Target, a YkuD domain-containing protein from Pseudomonadota: MIGRFWRRALAVGLVALATTSQGAAQSAPTATPAPASTPARFGTQTVSDDARATADWVATSHDNQSLPFLVIDKVNAVVFAFDGSGGLRGTAPALLGMAHGDASVPGIGQRKLATILPAERTTPAGRFKASLGHDFEQDILWIDYDAALSLHRVIVGRRVDNRAGRLASPTPSDNRISYGCVNVPPGFYDGVVKPLFTGTVGIVYILPETKPLRSVFAIPTGAAN

Starting minibinder: MLTPEQKRSLRVGMAFFEQAVSDVYSEEELKALRAFEDEVEEEPELFDFFMRLLRYLYRRGRR

Predicted structure:
């Protein structure tokens, strides 16, 4: 047990990546200013009614206070990432908590993983002030710190956990596997989420799946038709 | 005894480690890992070492 476990754990963990020394400064973004006071901009993206209503409300009401924000649609297992002005910066599928539900068990953040029952493994709905860093690693986005709820890269195993295949699946039910944390593709995390939240806090809106949207967020009826 | 913050860090680090290695380790090895976690909670110096190891493995395993 100890010797074999120790050697295998070390060998797996020693796979190094990331040679980066050519990150030349970008000198000329040609971004056109976004129109003032507009709904969230999805372009031709397929978006659920609840995700659109939430993002539009955030952008028009400024509920995000000009901070970057995410909208997490649990029903469809998708994340939308926006800059502080409501411009869509990217979207990706996500892995979510195994259990269907909108609340976290009290004290769950201090429980050992082995004690967390399948029915307790929810990704809660709500509005969360999120930031990179803290306890374990600086490149994890903490959504609910006390519940140990985070958003992070999928950690791809060798070949048998199929998390990459689950992310690619058109069926959202295949994305229900975690203890509650939100897992996203590494390219989306490193190219979109991390740059958006570096040096700032942001807001994460996790949509409900067992109760009405407006029981969680104060979205006016008929906002942003 | 671990603080709430230490328990949270250990829980998250173990979740990453299990995710990274569960496809390589047998059920017996995973059971042994969880039993070692219990020992880690009882000894502060072992906790510090183990958290450094988990962070190192996480940083090496992300791509």
């Amino acid at each position: 047990m100890i010797g074999r476990f120790w050697r295998r754990a070390l060998a797996v963990g020693l796979v190094a990546l990331a040679t980066t020394s050519q990150g030349a400064a970008q000198s000329a973004p040609t971004a056109t200013p976004a129109p003032a006071s507009t709904p969230a901009r999805f372009g031709t993206q397929t978006v659920s009614d609840d995700a659109r209503a939430t993002a539009d409300w955030v952008a028009t009401s400024h509920d995000n206070q000009s901070l970057p924000f995410l909208v997490i649609d649990k029903v469809n297992a998708v994340v939308f990432a926006f800059d502080g002005s409501g411009g869509l910066r990217g979207t990706a599928p996500a892995l979510l908590g195994m259990a269907h539900g909108d609340a976290s068990v009290p004290g769950i953040g201090q429980r050992k993983l082995a004690t967390i029952l399948p029915a307790e493994r929810t990704t809660p709905a709500g509005r969360f002030k999120a930031s990179l860093g803290h306890d374990f690693e600086q490149d994890i986005l903490w959504i609910d710190y006390d519940a140990a709820l985070s958003l992070h890269r999928v950690i791809v195993g060798r070949r048998v956990d199929n998390r990459a295949g689950r992310l690619a699946s058109p069926t959202p039910s295949d994305n229900r596997i975690s203890y509650g944390c939100v897992n996203v593709p590494p390219g989306f995390y490193d190219g979109v989420v991390k740059p958006l939240f570096t040096g700032t806090v942001g807001i994460v809106y996790i949509l409900p799946e067992t109760k009405p949207l407006r029981s969680v967020f104060a979205i006016p009826t008929g906002a942003a038709n | 005894m671990l603080t709430p913050e230490q328990k949270r860090s250990l829980r998250v680090g173990m979740a990453f480690f299990e995710q990274a290695v569960s496809d390589v380790y047998s059920e017996e090895e995973l059971k042994a890992l969880r039993a070692f976690e219990d020992e880690v909670e009882e000894e502060p110096e072992l906790f510090d070492f183990f958290m450094r190891l988990l962070r190192y493995l996480y940083r090496r395993g992300r791509r």

All structures and binding outcomes here are computed predictions, not measurements.

## Design 1: A20G/Y56R

Binder A20, in helix 1, grazes target G157, while Y56 in helix 3 has no stable contact. The design scores far above the starting binder and becomes the parent, the base for further substitutions. The pose shifts: G20 lies lightly against target I155, G157 and R158, binder E5 gains a hydrogen bond to target Y145, and binder M14 meets target L113. Losing a methyl group may let helix 1 settle better, though neither substitution is tested alone.

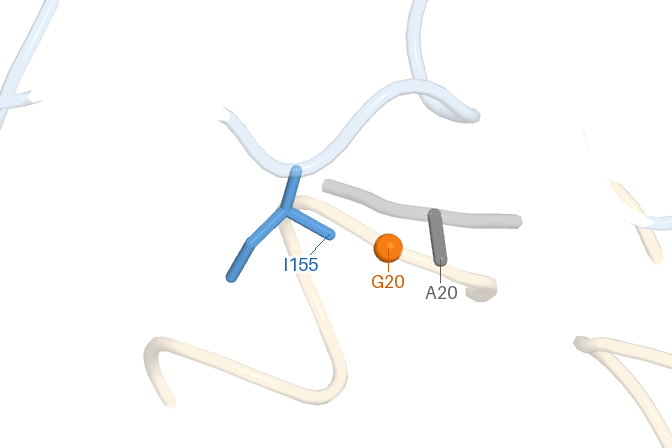
A20G beside target I155, with the old side chain gray, the new one orange and target residues blue. Only one of the repeated predictions is pictured each time, with dashes for its possible hydrogen bonds; the text counts only contacts that most of the models share.

## Design 2: G13R/R60Y

Binder G13, in helix 1, just reaches target F136; R60 in helix 3 has no lasting partner. The pair is predicted to diminish binding sharply. No reliable pose emerges, possibly because arginine cannot fit where glycine sat.

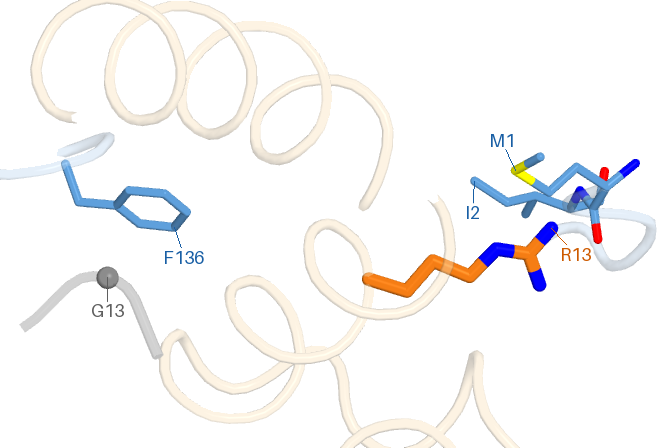
G13R overlaid on the parent's pose, with target M1, I2 and F136.

## Design 3: P4S/L57K

Binder P4, early in helix 1, rests on target Q110, and L57 in helix 3 makes no stable target contact. This design scores far below the parent. It cannot be placed with confidence, so contacts offer no explanation, but lysine might disturb the binder's own hydrophobic packing.

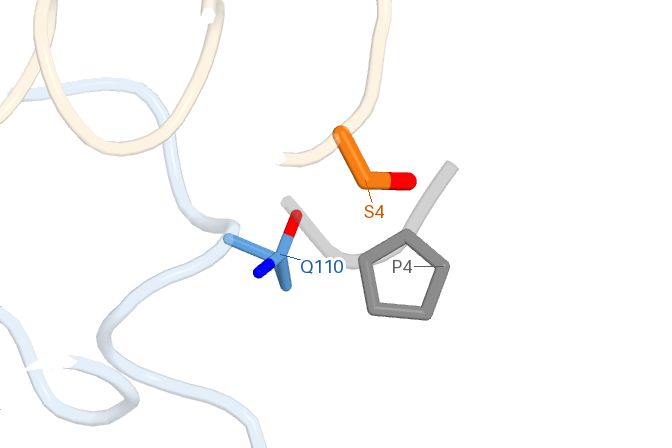
P4S with target Q110.

## Design 4: G13W/Y25W

Tryptophan replaces both binder G13, which grazes target F136, and Y25, a loop residue with no regular partner. The change is predicted to be very harmful, and the pose becomes uncertain. As with arginine, crowding at position 13 is a plausible cause.

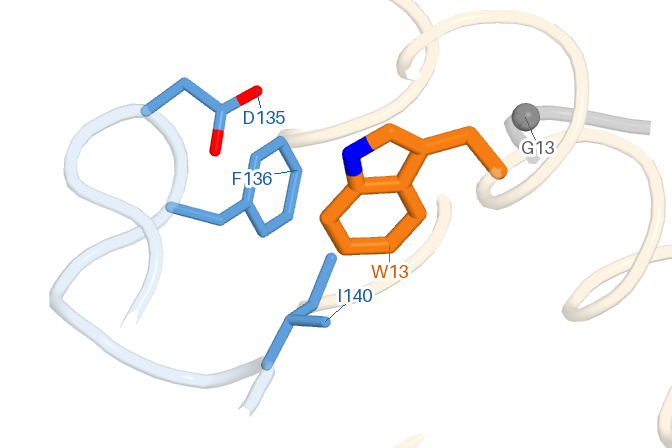
G13W with target D135, F136 and I140.

## Design 5: E5D/L46Q

Binder E5, in helix 1, leans on target Y145 and hydrogen-bonds to it; L46 in helix 3 has no stable contact. The substitutions are expected to enhance affinity, and this design becomes the parent. D5 keeps the hydrogen bond without the packing, and in the shifted pose binder D23 bonds to the backbone of target R159. The shorter acid may seat the helix better, although its effect is not isolated.

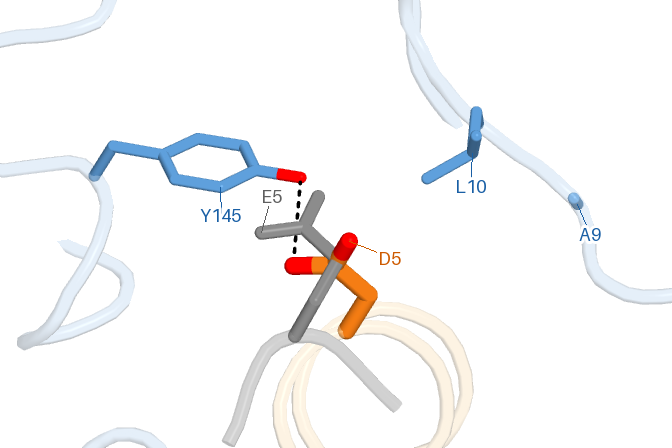
E5D with target A9, L10 and Y145.

## Design 6: Q19R/E45R

Binder Q19, in helix 1, lies against target I155 and R163 and shares a backbone hydrogen bond with target R158. Binder E45, in helix 3, has no lasting partner. The result scores far below the parent. R19 retains only the contact with target R163, where two neighboring positive charges probably repel.

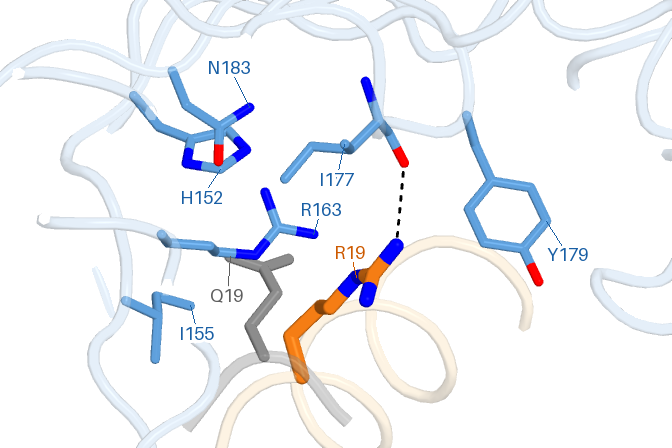
Q19R with target residues including I155, R163 and Y179.

## Design 7: K7R/E43N

Binder K7, in helix 1, touches target Q110, while loop residue E43 makes no stable contact. The pair is predicted to be harmless but no help, so the parent stays. R7 keeps the contact, as suits a similarly long, positive side chain, though binder P4 loses its own with target Q110.

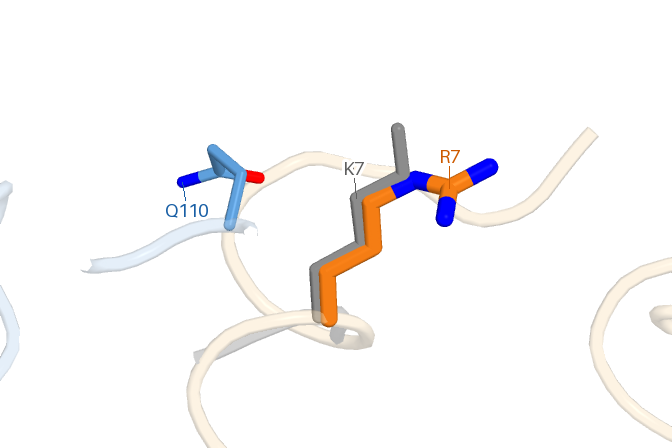
K7R with target Q110.

## Design 8: D38G/Q46Y

Binder D38, in helix 2, forms a salt bridge with target K112; binder Q46 has no regular partner. A large reduction in affinity is expected. G38 cannot make the bridge, the pose moves, and binder E18 and Q19 lose hydrogen bonds to target Y179 and R158. The missing charge likely matters, and glycine may also loosen helix 2.

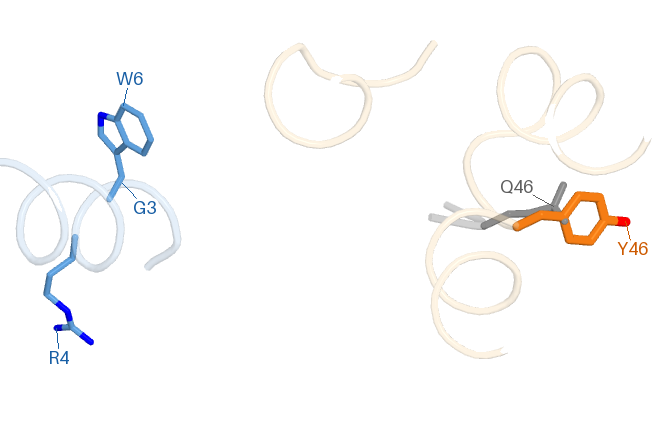
Q46Y with target G3, R4 and W6.

## Design 9: Q46R/Y58K

In binder helix 3, Q46 has no stable contact and Y58 lies against target F136 and E137. The design scores below the parent. K58 reaches only target F136, and binder R55 loses its salt bridge to target E137. An aromatic ring may support this target loop better than a flexible lysine does.

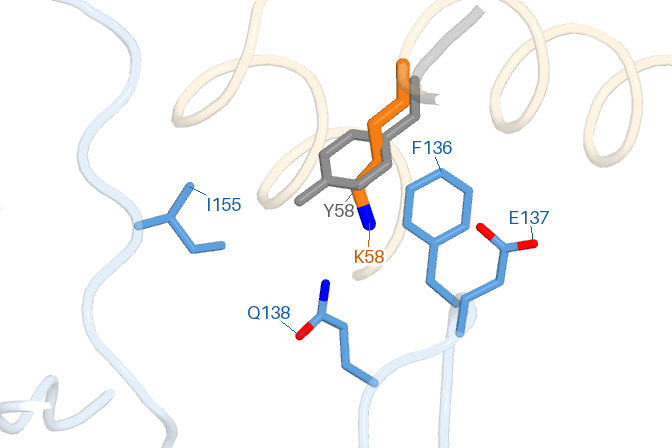
Y58K with target F136, E137, Q138 and I155.

## Design 10: G13Y/D23I

Both positions are in binder helix 1: G13 grazes target F136, and D23 contacts target R158 and bonds to the backbone of target R159. The substitutions are predicted to be very harmful, and no dependable pose results. Tyrosine may crowd position 13, while an isoleucine side chain cannot form hydrogen bonds.

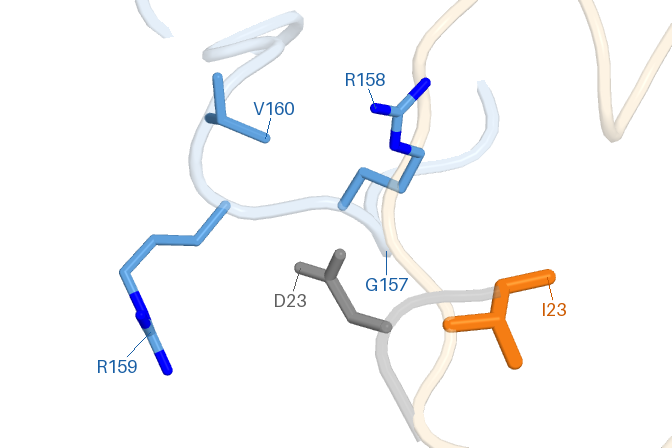
D23I overlaid on the parent's pose, with target G157, R158, R159 and V160.

## Design 11: R11F/F47G

Binder R11, in helix 1, bonds to the backbone of target I108 and nestles among target I108, L113, I116 and A148. Binder F47, in helix 3, has no lasting target contact. Binding is predicted to diminish greatly, and the pose is unresolved. Phenylalanine cannot supply arginine's hydrogen bond, and F47G may weaken the binder's core.

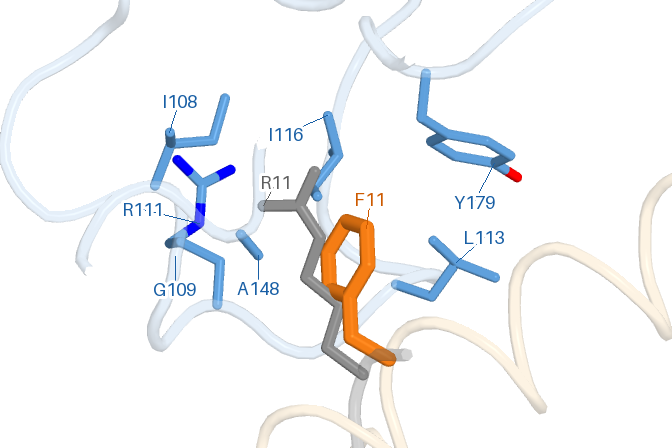
R11F overlaid on the parent's pose, with target residues including I108, L113, I116 and A148.

## Design 12: E45D/Q46L

Neither of these neighbors in binder helix 3 contacts the target consistently. The design scores about level with the parent and is not kept. The new residues find no partners either. Since restoring leucine has no evident cost here, the gain in design 5 may owe more to E5D.

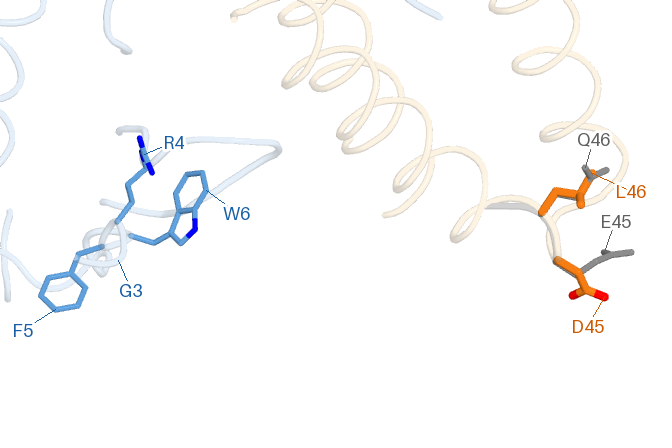
E45D/Q46L with target G3, R4, F5 and W6.

## Design 13: K7R/L54R

Binder K7 touches target Q110, and binder L54, in helix 3, sits against target F136. This pair scores far below the parent. R7 adds a hydrogen bond to target Q110, but R54 loses contact with the target and the pose shifts. Given that K7R is tolerated in design 7, placing a charge at a hydrophobic contact is the likelier cause.

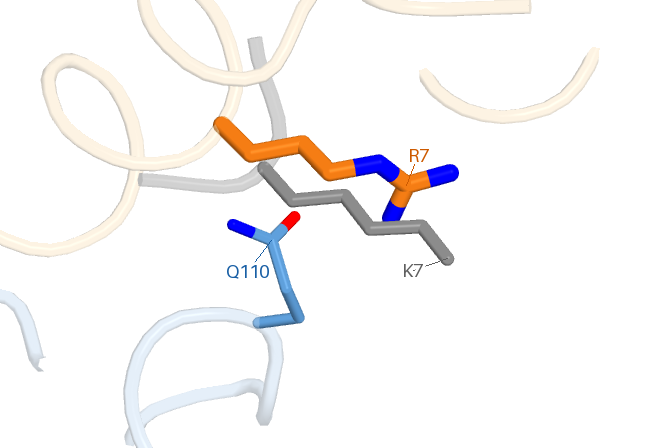
K7R beside target Q110.

## Design 14: D23A/R62F

Binder D23 engages target R158 and R159, while binder R62, in helix 3, bonds to the backbone of target V156. The change is expected to reduce affinity. A23 only brushes target R158 and V160, and F62 rests on target I155 and G157. Binder Q19 trades its backbone bond with target R158 for a bond to target R163. The new contacts apparently do not repay the lost backbone bonds.

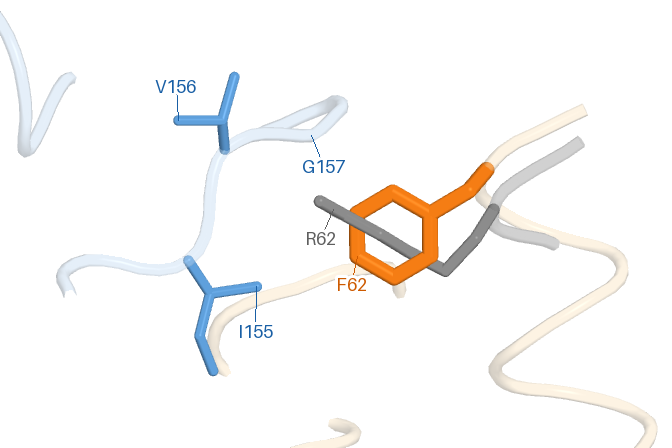
R62F with target I155, V156 and G157.

## Design 15: K7R/E18L

In binder helix 1, K7 contacts target Q110 and E18 hydrogen-bonds to target Y179. The pair is predicted to be harmful. R7 keeps its contact, but L18 merely grazes target L113, and binder Q19 and D23 lose their bonds to the target backbone as the pose moves. The glutamate may help hold helix 1 in register.

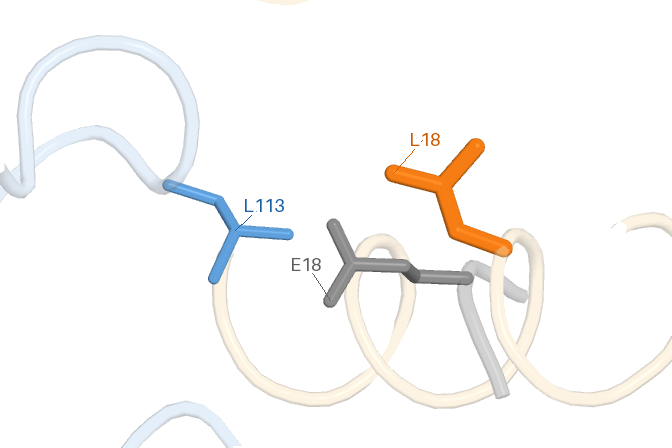
E18L with target L113, the parent overlaid on the new pose.

## Design 16: R8F/R55W

Binder R8, in helix 1, hydrogen-bonds to target Y145, touches target A148 and forms a salt bridge with target D146. Binder R55, in helix 3, lies on target F136 and pairs with target E137. The design scores far below the parent. F8 meets target W142, Y145 and A148, and W55 covers target F136 and E137, but both salt bridges are gone. Aromatic packing seems a poor substitute for these polar links.

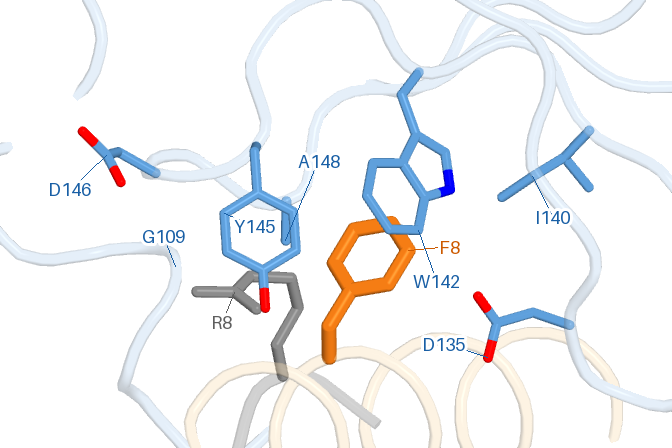
R8F with target residues including W142, Y145, D146 and A148.

## Design 17: D5F/E45Y

Binder D5 hydrogen-bonds to target Y145, whereas binder E45 has no stable contact. The substitutions are expected to reduce affinity substantially. F5 only skims target Y145, and in the altered pose binder R8 loses its bond to that residue's backbone and its bridge to target D146. A bulky ring at position 5 may unsettle this polar network.

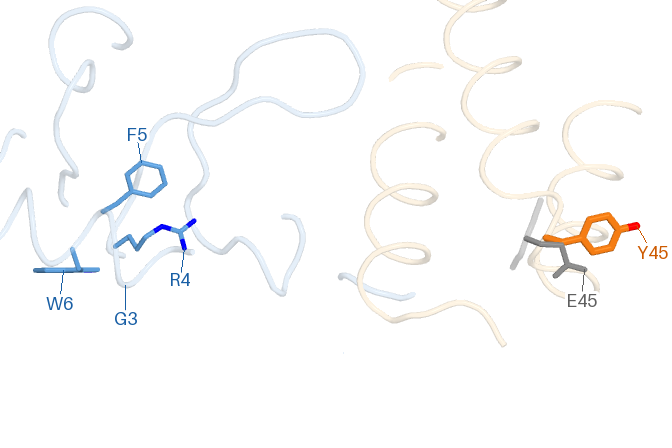
E45Y with target G3, R4, F5 and W6.

## Design 18: K7R/D48K

Binder K7 rests on target Q110, and D48 in binder helix 3 has no regular partner. Predicted binding is essentially unchanged, and the parent stays. R7 again holds target Q110 while binder P4 lets go. K48 makes no stable contact, which probably explains why the charge reversal is tolerated.

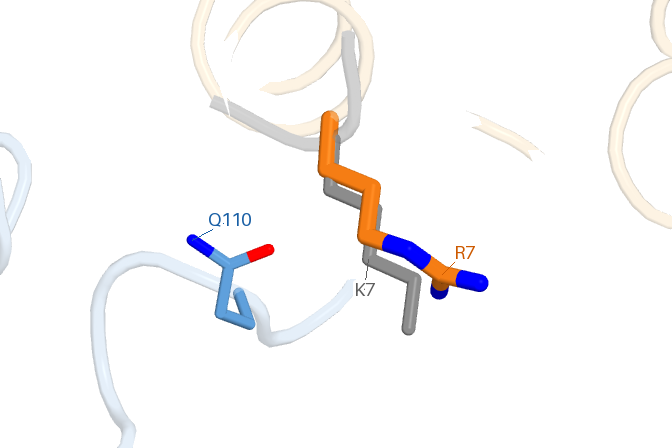
K7R next to target Q110.

## Final design and what the target wants

The best design overall is design 5, which carries E5D/A20G/L46Q/Y56R and scores far above the starting binder, with a confidently predicted interface.

Final sequence: MLTPDQKRSLRVGMAFFEQGVSDVYSEEELKALRAFEDEVEEEPEQFDFFMRLLRRLYRRGRR

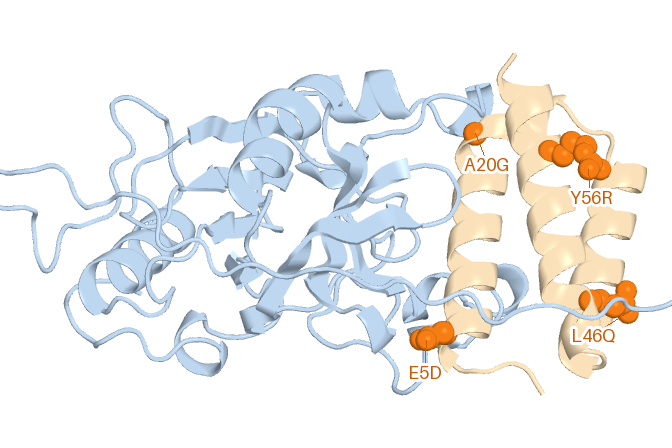
The final complex, with the target pale blue, the binder pale orange and side chains that differ from the start as orange spheres.

The predictions favor a helix 1 anchored by polar side chains: D5 and R8 at target Y145 and D146, R11 at the backbone of target I108, E18 at target Y179, and neutral Q19 and acidic D23 along target R158 and R159. Between these anchors, binder M14 and A15 cover target L113, and binder F16 meets target F136 and I155, though these three positions are untested. Glycine appears to suit binder positions 13 and 20.

On the other helices, the predictions favor an acid at 38 for target K112, hydrophobic L54 and aromatic Y58 for target F136, arginines at 55 and 59 (the latter untested) for target E137, and a hydrogen-bond donor at 62 for the backbone of target V156. Binder positions 7, 43 and 48 tolerate the substitutions tried.

The predictions disfavor bulk at binder position 13, positive charge at 19 or 54, and trading polar anchors for hydrophobic side chains. Because every substitution is tested in a pair, these single-position preferences remain inferences.